The starting design was a nanobody aimed at a putative bacterial pterin-4-alpha-carbinolamine dehydratase. Every structure and every change in binding described here came from computation, not from experiment.

Target sequence: MIHKLTSEERATQIAALHGWQAATGRDAIQRQFKFADFNEAFGFMTRVAIKAQEMDHHPEWFNVYDKVEITLSTHEANGVTERDIRLAAFIDSITA

Starting nanobody: QVQLQESGGGVVGPGGSLRLACAFSGRTSSSYNIAWFRQTPGEERDFVAAITLKRGTISYGDFVEGRFTITRDNAKNTVNLQMNFLKPEDTADYYCAAVRLGATYIPETYWGQGTQVTVSS

Predicted starting complex, target first:
């Protein structure tokens, strides 16, 4: 059973991450990334995709050239869960 | 044991500015982030801003809207929150915290005592 985080839990977990913020108007966390070029951006997305499939937990994301925007939320909980935090922490571990 | 002490709270008119300081000491490692939260009576704490101790990565709560700036003074183990263009809605107790995710992704949090900010004419 996947549990939606309370507002206070989400706030403290966002504070513990690296540059993630609450998305405006929904129970989700979001971060924007910029890379040196498309190869770096796509390589980053590939590493995230492999982890996401391993966890069976996938991001909402957008890429234009050297920019990636990632939004994390758990569909079946209609909000942020510990699975979102785990994926965010992995993303933090592979980015500067 | 991480110890945190906030200062700089007070009363200011709308549109005014205040600068909060958070002095932290004790067993602080680079794995902690220093963050500001705020709370009005009867409400949950809201995230205001955070800065990582490792690389200085910054994040802000959505209501900040560019009005607040978090900075770190490495030499003094101090994190500051410059608050500009203050609104009555910013009235709250402001807390400094040291936060990190543990191995099980449960936050480890040490809280300061809080400092009151009141915005009223």
């Amino acid at each position: 059973m996947i549990h939606k985080l309370t507002s206070e839990e989400r706030a403290t977990q966002i504070a513990a991450l690296h540059g993630w913020q609450a998305a405006t108007g929904r129970d989700a966390i979001q971060r924007q990334f910029k890379f040196a070029d498309f190869n770096e951006a796509f390589g980053f997305m590939t590493r995230v995709a492999i982890k996401a499939q391993e966890m069976d937990h996938h991001p909402e994301w957008f890429n234009v050239y050297d920019k990636v925007e990632i939004t994390l939320s758990t569909h079946e909980a209609n909000g942020v869960t510990e699975r979102d935090i785990r994926l965010a922490a992995f993303i933090d571990s592979i980015t500067a | 044991q991480v110890q945190l002490q906030e200062s700089g709270g007070g009363v200011v008119g709308p549109g005014g500015s205040l600068r909060l300081a958070c002095a932290f000491s004790g067993r602080t490692s680079s794995s902690y982030n220093i963050a500001w939260f705020r709370q009005t009576p009867g409400e949950e704490r809201d995230f205001v801003a955070a800065i990582t101790l490792k690389r200085g990565t910054i994040s802000y709560g959505d209501f900040v809207e560019g009005r607040f700036t978090i900075t770190r003074d490495n030499a003094k183990n101090t994190v500051n929150l410059q608050m500009n263009f203050l609104k009555p809605e910013d009235t709250a107790d402001y807390y400094c915290a040291a936060v990190r995710l543990g191995a099980t992704y449960i936050p480890e949090t040490y809280w300061g005592q809080g400092t009151q900010v009141t915005v009223s004419s």

Residues are numbered sequentially along each chain, not by an antibody scheme. The nanobody sat against the target helix running from S7 to A16 and the loop after it. Its framework residues F37, F47 and W111 covered the target's A11, T12, I14 and A15, while E44 and R45 hydrogen-bonded with the target's E8. In CDR1, N33 hydrogen-bonded to the backbone of target residues A15, A16 and L17, where the helix ends.

From CDR2, T52, R55 and S59 rested on the target's H18, A96 and G19, respectively. From CDR3, V99, L101 and P107 lay along the same helix, with L101 and Y105 also reaching a second target helix at I85, R86 and A89. Each trial made swaps in the reference, meaning the best design so far, and was compared with it.

Trial 1, I58T, was predicted to be tolerated. This CDR2 position only grazed the target's G19, whether it held isoleucine or the smaller, polar threonine. With so little of it at the interface, its hydrophobicity probably mattered little. The starting design remained the reference.

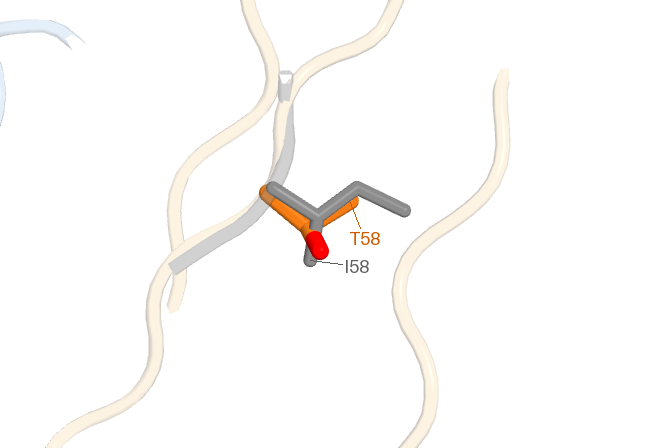
I58T, with no target residue near enough to draw; close-ups show the old side chain in gray, the new one in orange and target residues in blue. Only one of the repeated predictions is pictured each time, with dashes for its possible hydrogen bonds; the text counts only contacts that most of the models share.

In trial 2, A50L+R100I brought a large predicted loss and was dropped. The binder's A50 in CDR2 and R100 in CDR3 had only brushed the target's A15 and A16, respectively, and the variant could not be placed with confidence. Leucine may have crowded a space suited to alanine, or the arginine may have supported CDR3. The pair could not separate these possibilities.

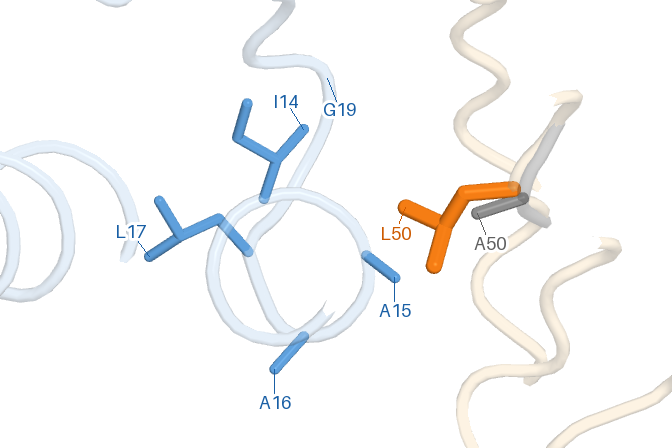
A50L, with the variant laid onto the earlier pose beside target residues I14 to L17 and G19.

Trial 3, K54R+G102L, was predicted to be advantageous. Neither position, in CDR2 and CDR3 respectively, touched the target steadily before or after. Elsewhere, the binder's R45 lost its backbone hydrogen bond to the target's E8, and W111 came off T12. The contacts did not explain the gain, and neither swap could be credited alone. Both entered the reference.

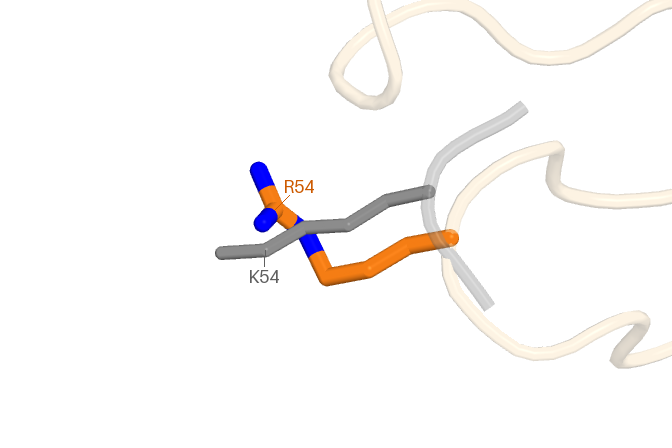
K54R, with no target residue close enough to be shown.

R55H, in trial 4, left predicted binding about the same. Histidine rested against the target's C-terminal A96 as arginine had, suggesting that this CDR2 contact did not depend on a long, positively charged side chain. The reference kept R55.

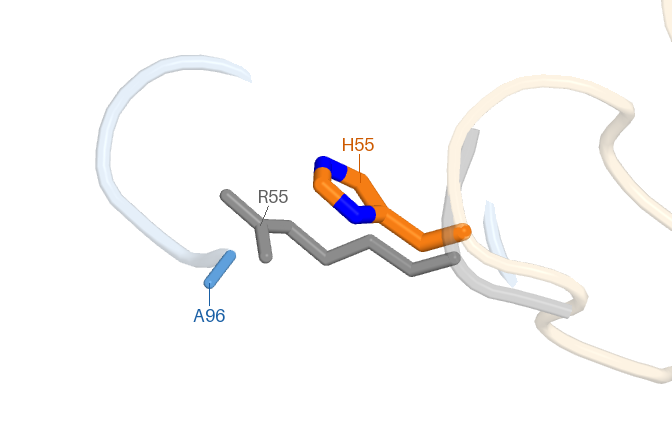
R55H beside target residue A96.

Trial 5 combined T57V+S59I and was expected to give a weaker binder. Both swaps replaced a CDR2 hydroxyl with hydrocarbon, yet V57 still only skimmed the target's H18 and G19, and I59 lay on G19 as serine had. The binder's N33 gained packing on the target's A16 and R45 regained its bond to E8, but F37 lost A15 and F47 lost A11 and I14. The added bulk may have eased the framework off the helix. Neither swap was kept.

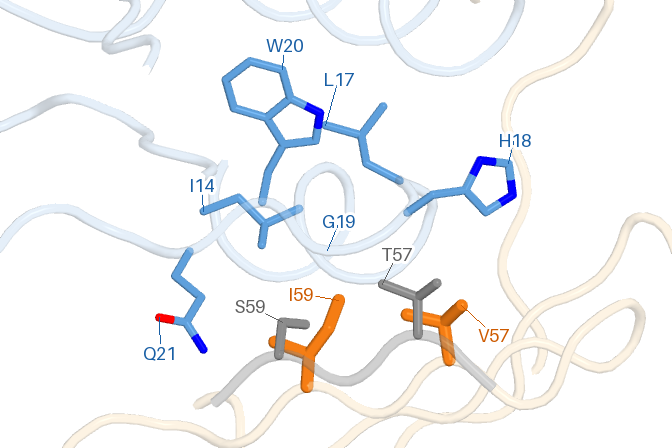
T57V+S59I near target residues I14 and L17 to Q21.

For N33Y, trial 6, the prediction was a large loss. The binder's asparagine had hydrogen-bonded to the target backbone at A15, A16 and L17, and with tyrosine no reliable pose emerged. The end of a helix exposes backbone groups that a small amide can satisfy, and a bulky ring probably could not fit the same spot. N33 stayed.

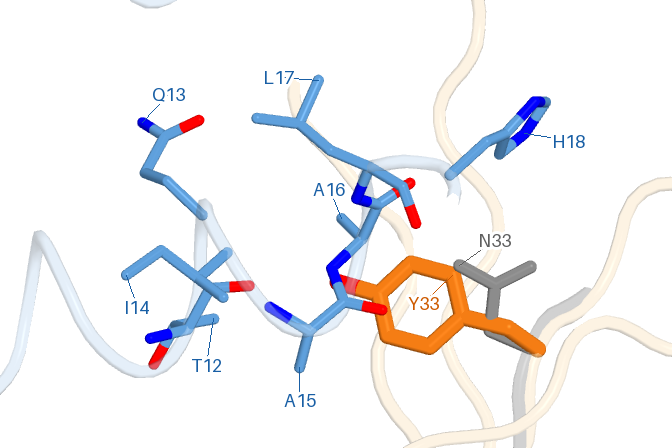
N33Y, with the variant laid onto the earlier pose against target residues T12 to H18.

Trial 7 tested T57N, which was predicted to be tolerated. Asparagine kept the faint contact with the target's H18 and G19 and added an equally faint one with R31. This edge of CDR2 seemed to accept another small polar residue without benefiting from it, and the reference was unchanged.

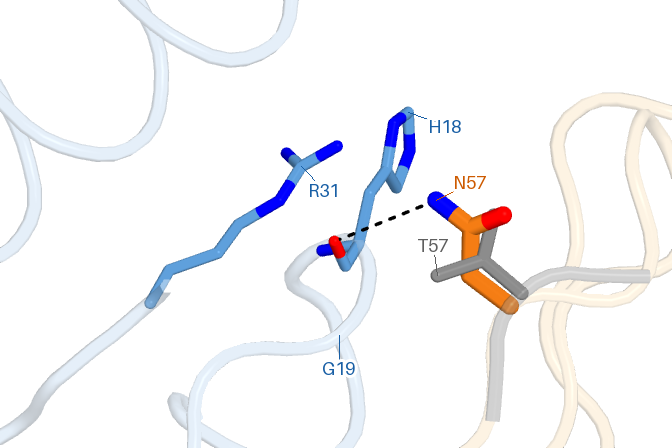
T57N near target residues H18, G19 and R31.

N33L+S59M, trial 8, was predicted to be severely damaging. No dependable pose remained in which to trace the binder's former contacts, from N33 to the helix end and from S59 to the target's G19. Leucine is close to asparagine in size but its side chain cannot hydrogen-bond, so polarity may matter as well as fit, although methionine could have contributed to the loss. The pair was discarded.

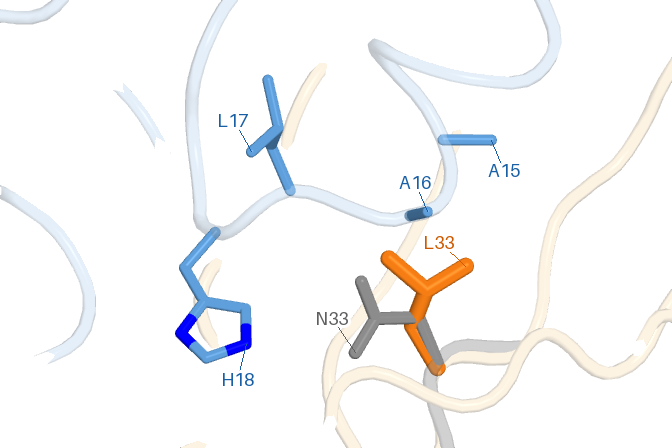
N33L, with the variant laid onto the earlier pose beside target residues A15 to H18.

Trial 9, N33R, was expected to make a much weaker binder. Once more the bonds to the target backbone gave way to a complex that could not be modelled confidently. Arginine is a good hydrogen-bond donor, but it is long and charged. Together with tyrosine and leucine, it suggested that the site needed a side chain both short and polar. The reference retained N33.

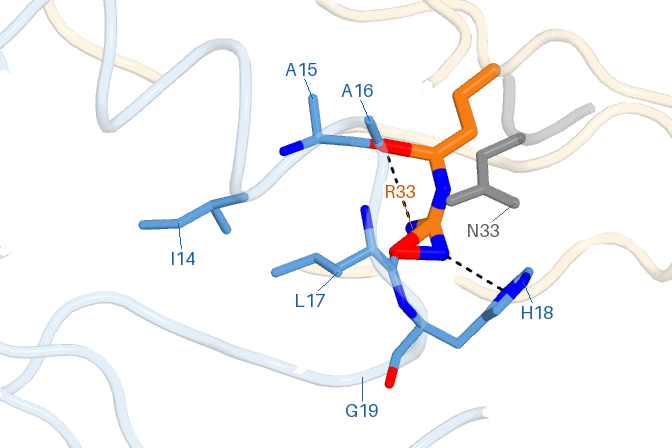
N33R with target residues I14 to G19.

T104P gave a predicted gain in trial 10. Threonine at this CDR3 position had made no steady target contact, and proline only just reached the target's R86. Next door, the binder's Y105 gained a hydrogen bond to the target's Q13. Farther off, T57 settled on H18, E44 traded its bond to the E8 backbone for one to S7, and F47 lost A11 and I14. Proline restricts the backbone, so it may have held CDR3 in a useful shape. It was carried into the reference.

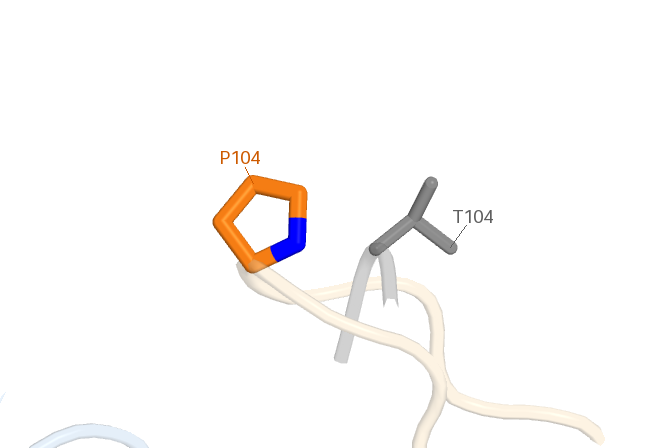
T104P, with no target residue within drawing distance.

In trial 11, Y105N+P107A was predicted to be damaging. The binder's Y105 had bridged both target helices, hydrogen-bonding to Q13 and lying against Q13, E82, I85 and R86. Asparagine had only a backbone hydrogen bond to Q13 and packing on E82, while position 107 shifted from Q13 to T12. F47 recovered its hold on A11 and I14, though T57 left H18 and W111 left E8. Losing the broad aromatic surface was a plausible cause, as was losing proline's rigidity. Both original residues stayed.

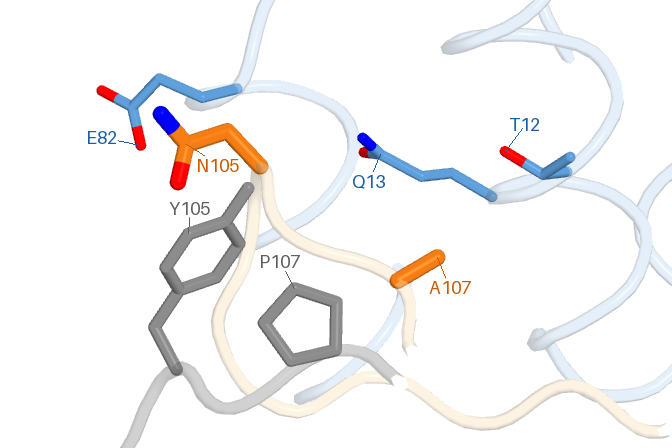
Y105N+P107A, with the old binder laid onto the new pose beside target residues T12, Q13 and E82.

A large predicted loss followed V99S+T109I in trial 12. The binder's V99 had covered the target's T12, A15 and A16, whereas serine reached only T12, albeit with a hydrogen bond. Position 109 moved from T12 to E8 and E9, putting a hydrophobic isoleucine against acidic residues. The pose shifted, N33 lost its bonds to A15 and A16, and F47 left A15. Either CDR3 swap could have unseated the binder, and neither was adopted.

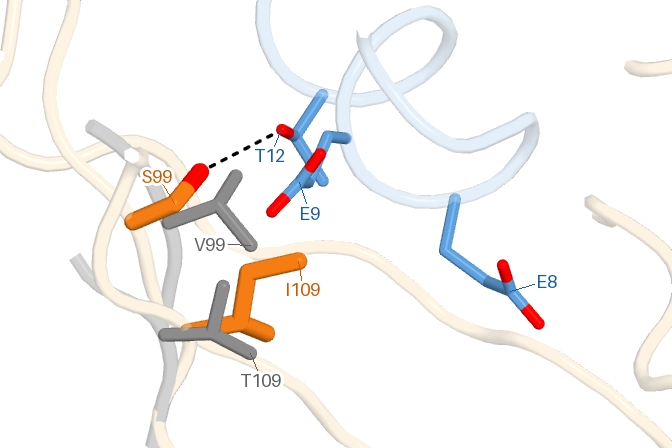
V99S+T109I, with the old binder laid onto the new pose near target residues E8, E9 and T12.

Trial 13, R100K+P104L, was predicted to be highly damaging. Lysine kept the charge and the marginal contact with the target's A16, while leucine lost proline's light touch on R86. The binder's E44 returned from the target's S7 to E8 and F47 regained A11, but T57 lost H18 and V99 lost A15. These modest changes did not account for so large a loss, which might instead have reflected a less well-ordered CDR3. The reference stood.

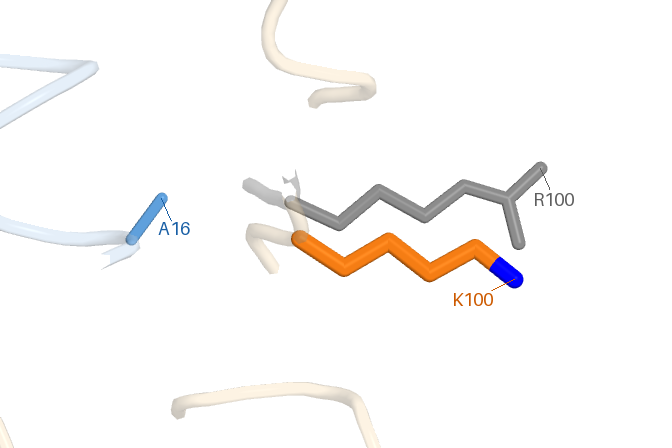
R100K next to target residue A16.

With L101R, trial 14 was expected to yield a stronger binder. In the reference, this CDR3 leucine had packed only against the target's I85. Arginine instead hydrogen-bonded to both the backbone and the side chain of Q13 and lay along A16 and L17. Its long hydrocarbon stem and polar tip seemed well matched to a patch offering both nonpolar surface and bonding partners. The binder's E44 also engaged the backbone of S7 and E8 in place of its earlier S7 bond, while N33 lost its bond to A16 and T57 left H18. R101 joined the reference.

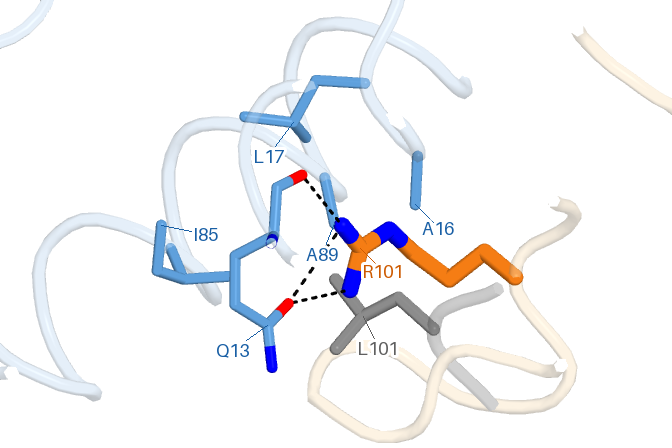
L101R among target residues Q13, A16, L17, I85 and A89.

Trial 15, T52P, produced a predicted loss. Proline sat on the target's H18 as threonine had, but the rest of CDR2 rearranged. The binder's R55 came off A96, and S59 exchanged its packing on G19 and Q21 for a hydrogen bond to the G19 backbone, as T57 moved onto G19. Proline's constraint probably did not suit this loop's shape, and T52 was retained.

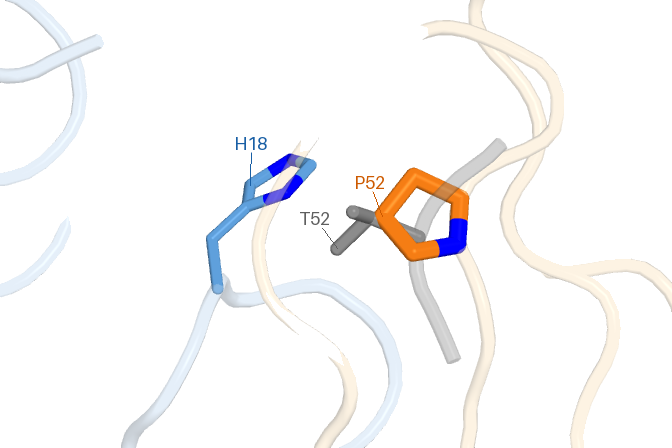
T52P against target residue H18.

S59V+R100Y, in trial 16, was expected to be a far weaker binder. Valine added the target's W20 to serine's contacts with G19 and Q21, while tyrosine lost arginine's slight contact with A16. In the framework, E44 lost its bond to the target's S7, and R45 let go of E8. The extra CDR2 packing evidently did not compensate, though the loss could not be assigned to either swap. Both were set aside.

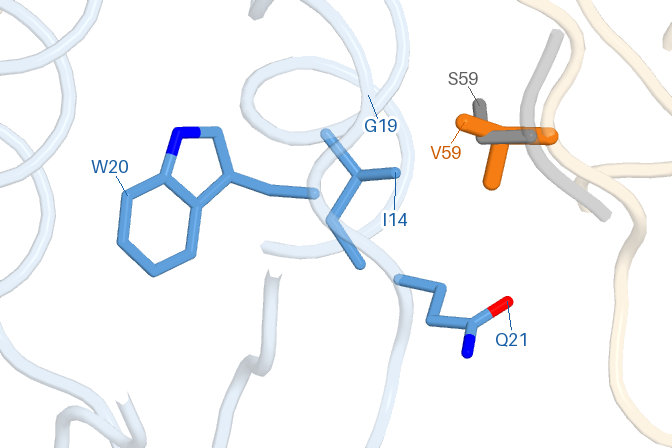
S59V near target residues I14, G19, W20 and Q21.

Trial 17, P104F, was predicted to be damaging. The binder's proline had only skimmed the target's I85, R86 and A89, whereas phenylalanine pressed against R86, A89 and F90. Elsewhere, S59 lost Q21. More local contact with a poorer prediction supported the idea that proline served mainly to shape the loop. P104 stayed.

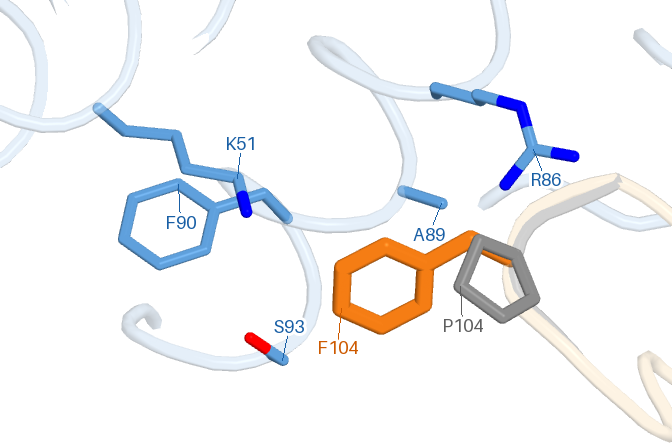
P104F with target residues K51, R86, A89, F90 and S93.

In trial 18, P104Y+T109N gave a predicted loss. Tyrosine lay on the target's R86 and A89, and asparagine only brushed T12, as threonine had. The binder's R45 lost both its hydrogen bond and its packing with the target's E8. The result resembled that of phenylalanine at 104, although T109N might have played a part. The reference did not change.

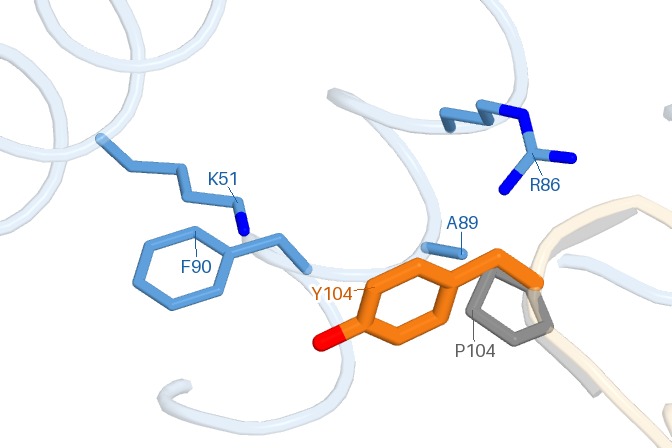
P104Y with target residues K51, R86, A89 and F90.

The best design overall was the reference from trial 14, carrying K54R+L101R+G102L+T104P. It had a confidently modelled interface and was predicted to bind far more strongly than the starting nanobody.

Final nanobody: QVQLQESGGGVVGPGGSLRLACAFSGRTSSSYNIAWFRQTPGEERDFVAAITLRRGTISYGDFVEGRFTITRDNAKNTVNLQMNFLKPEDTADYYCAAVRRLAPYIPETYWGQGTQVTVSS

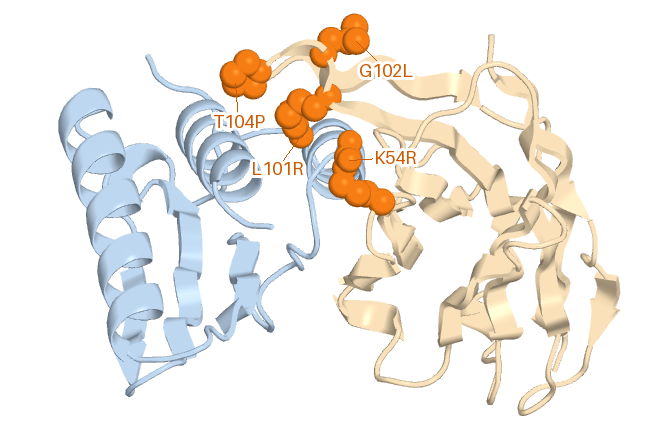
The whole final complex, with the target in pale blue, the binder in pale orange and the side chains that differ from the start as orange spheres.

The predictions favored a binder that gripped the target's S7 to A16 helix and the loop beyond it. They called for a short, polar amide at binder position 33 to meet the backbone at A15 and L17, and for arginine at 101 to bond with Q13 while covering A16 and L17. In the final model, F37, F47, V99 and P107 supplied nonpolar cover along that helix, the aromatic Y105 bridged to the second helix, and E44 and R45 held E8. Of these supporting residues, V99, Y105 and P107 were changed only in pairs, and the framework ones were never tested.

The predictions also favored proline at 104, threonine over proline at 52, and R54 with L102 as an unexplained pair. Positions 55, 57 and 58 each tolerated a polar replacement. The things to avoid were bulky or hydrophobic residues at 33 and aromatic rings at 104, despite their added contact. Replacing R100, or putting a hydrophobic residue at 59, always accompanied a predicted loss, but only in paired swaps, so keeping R100 and the small, polar S59 was the cautious choice.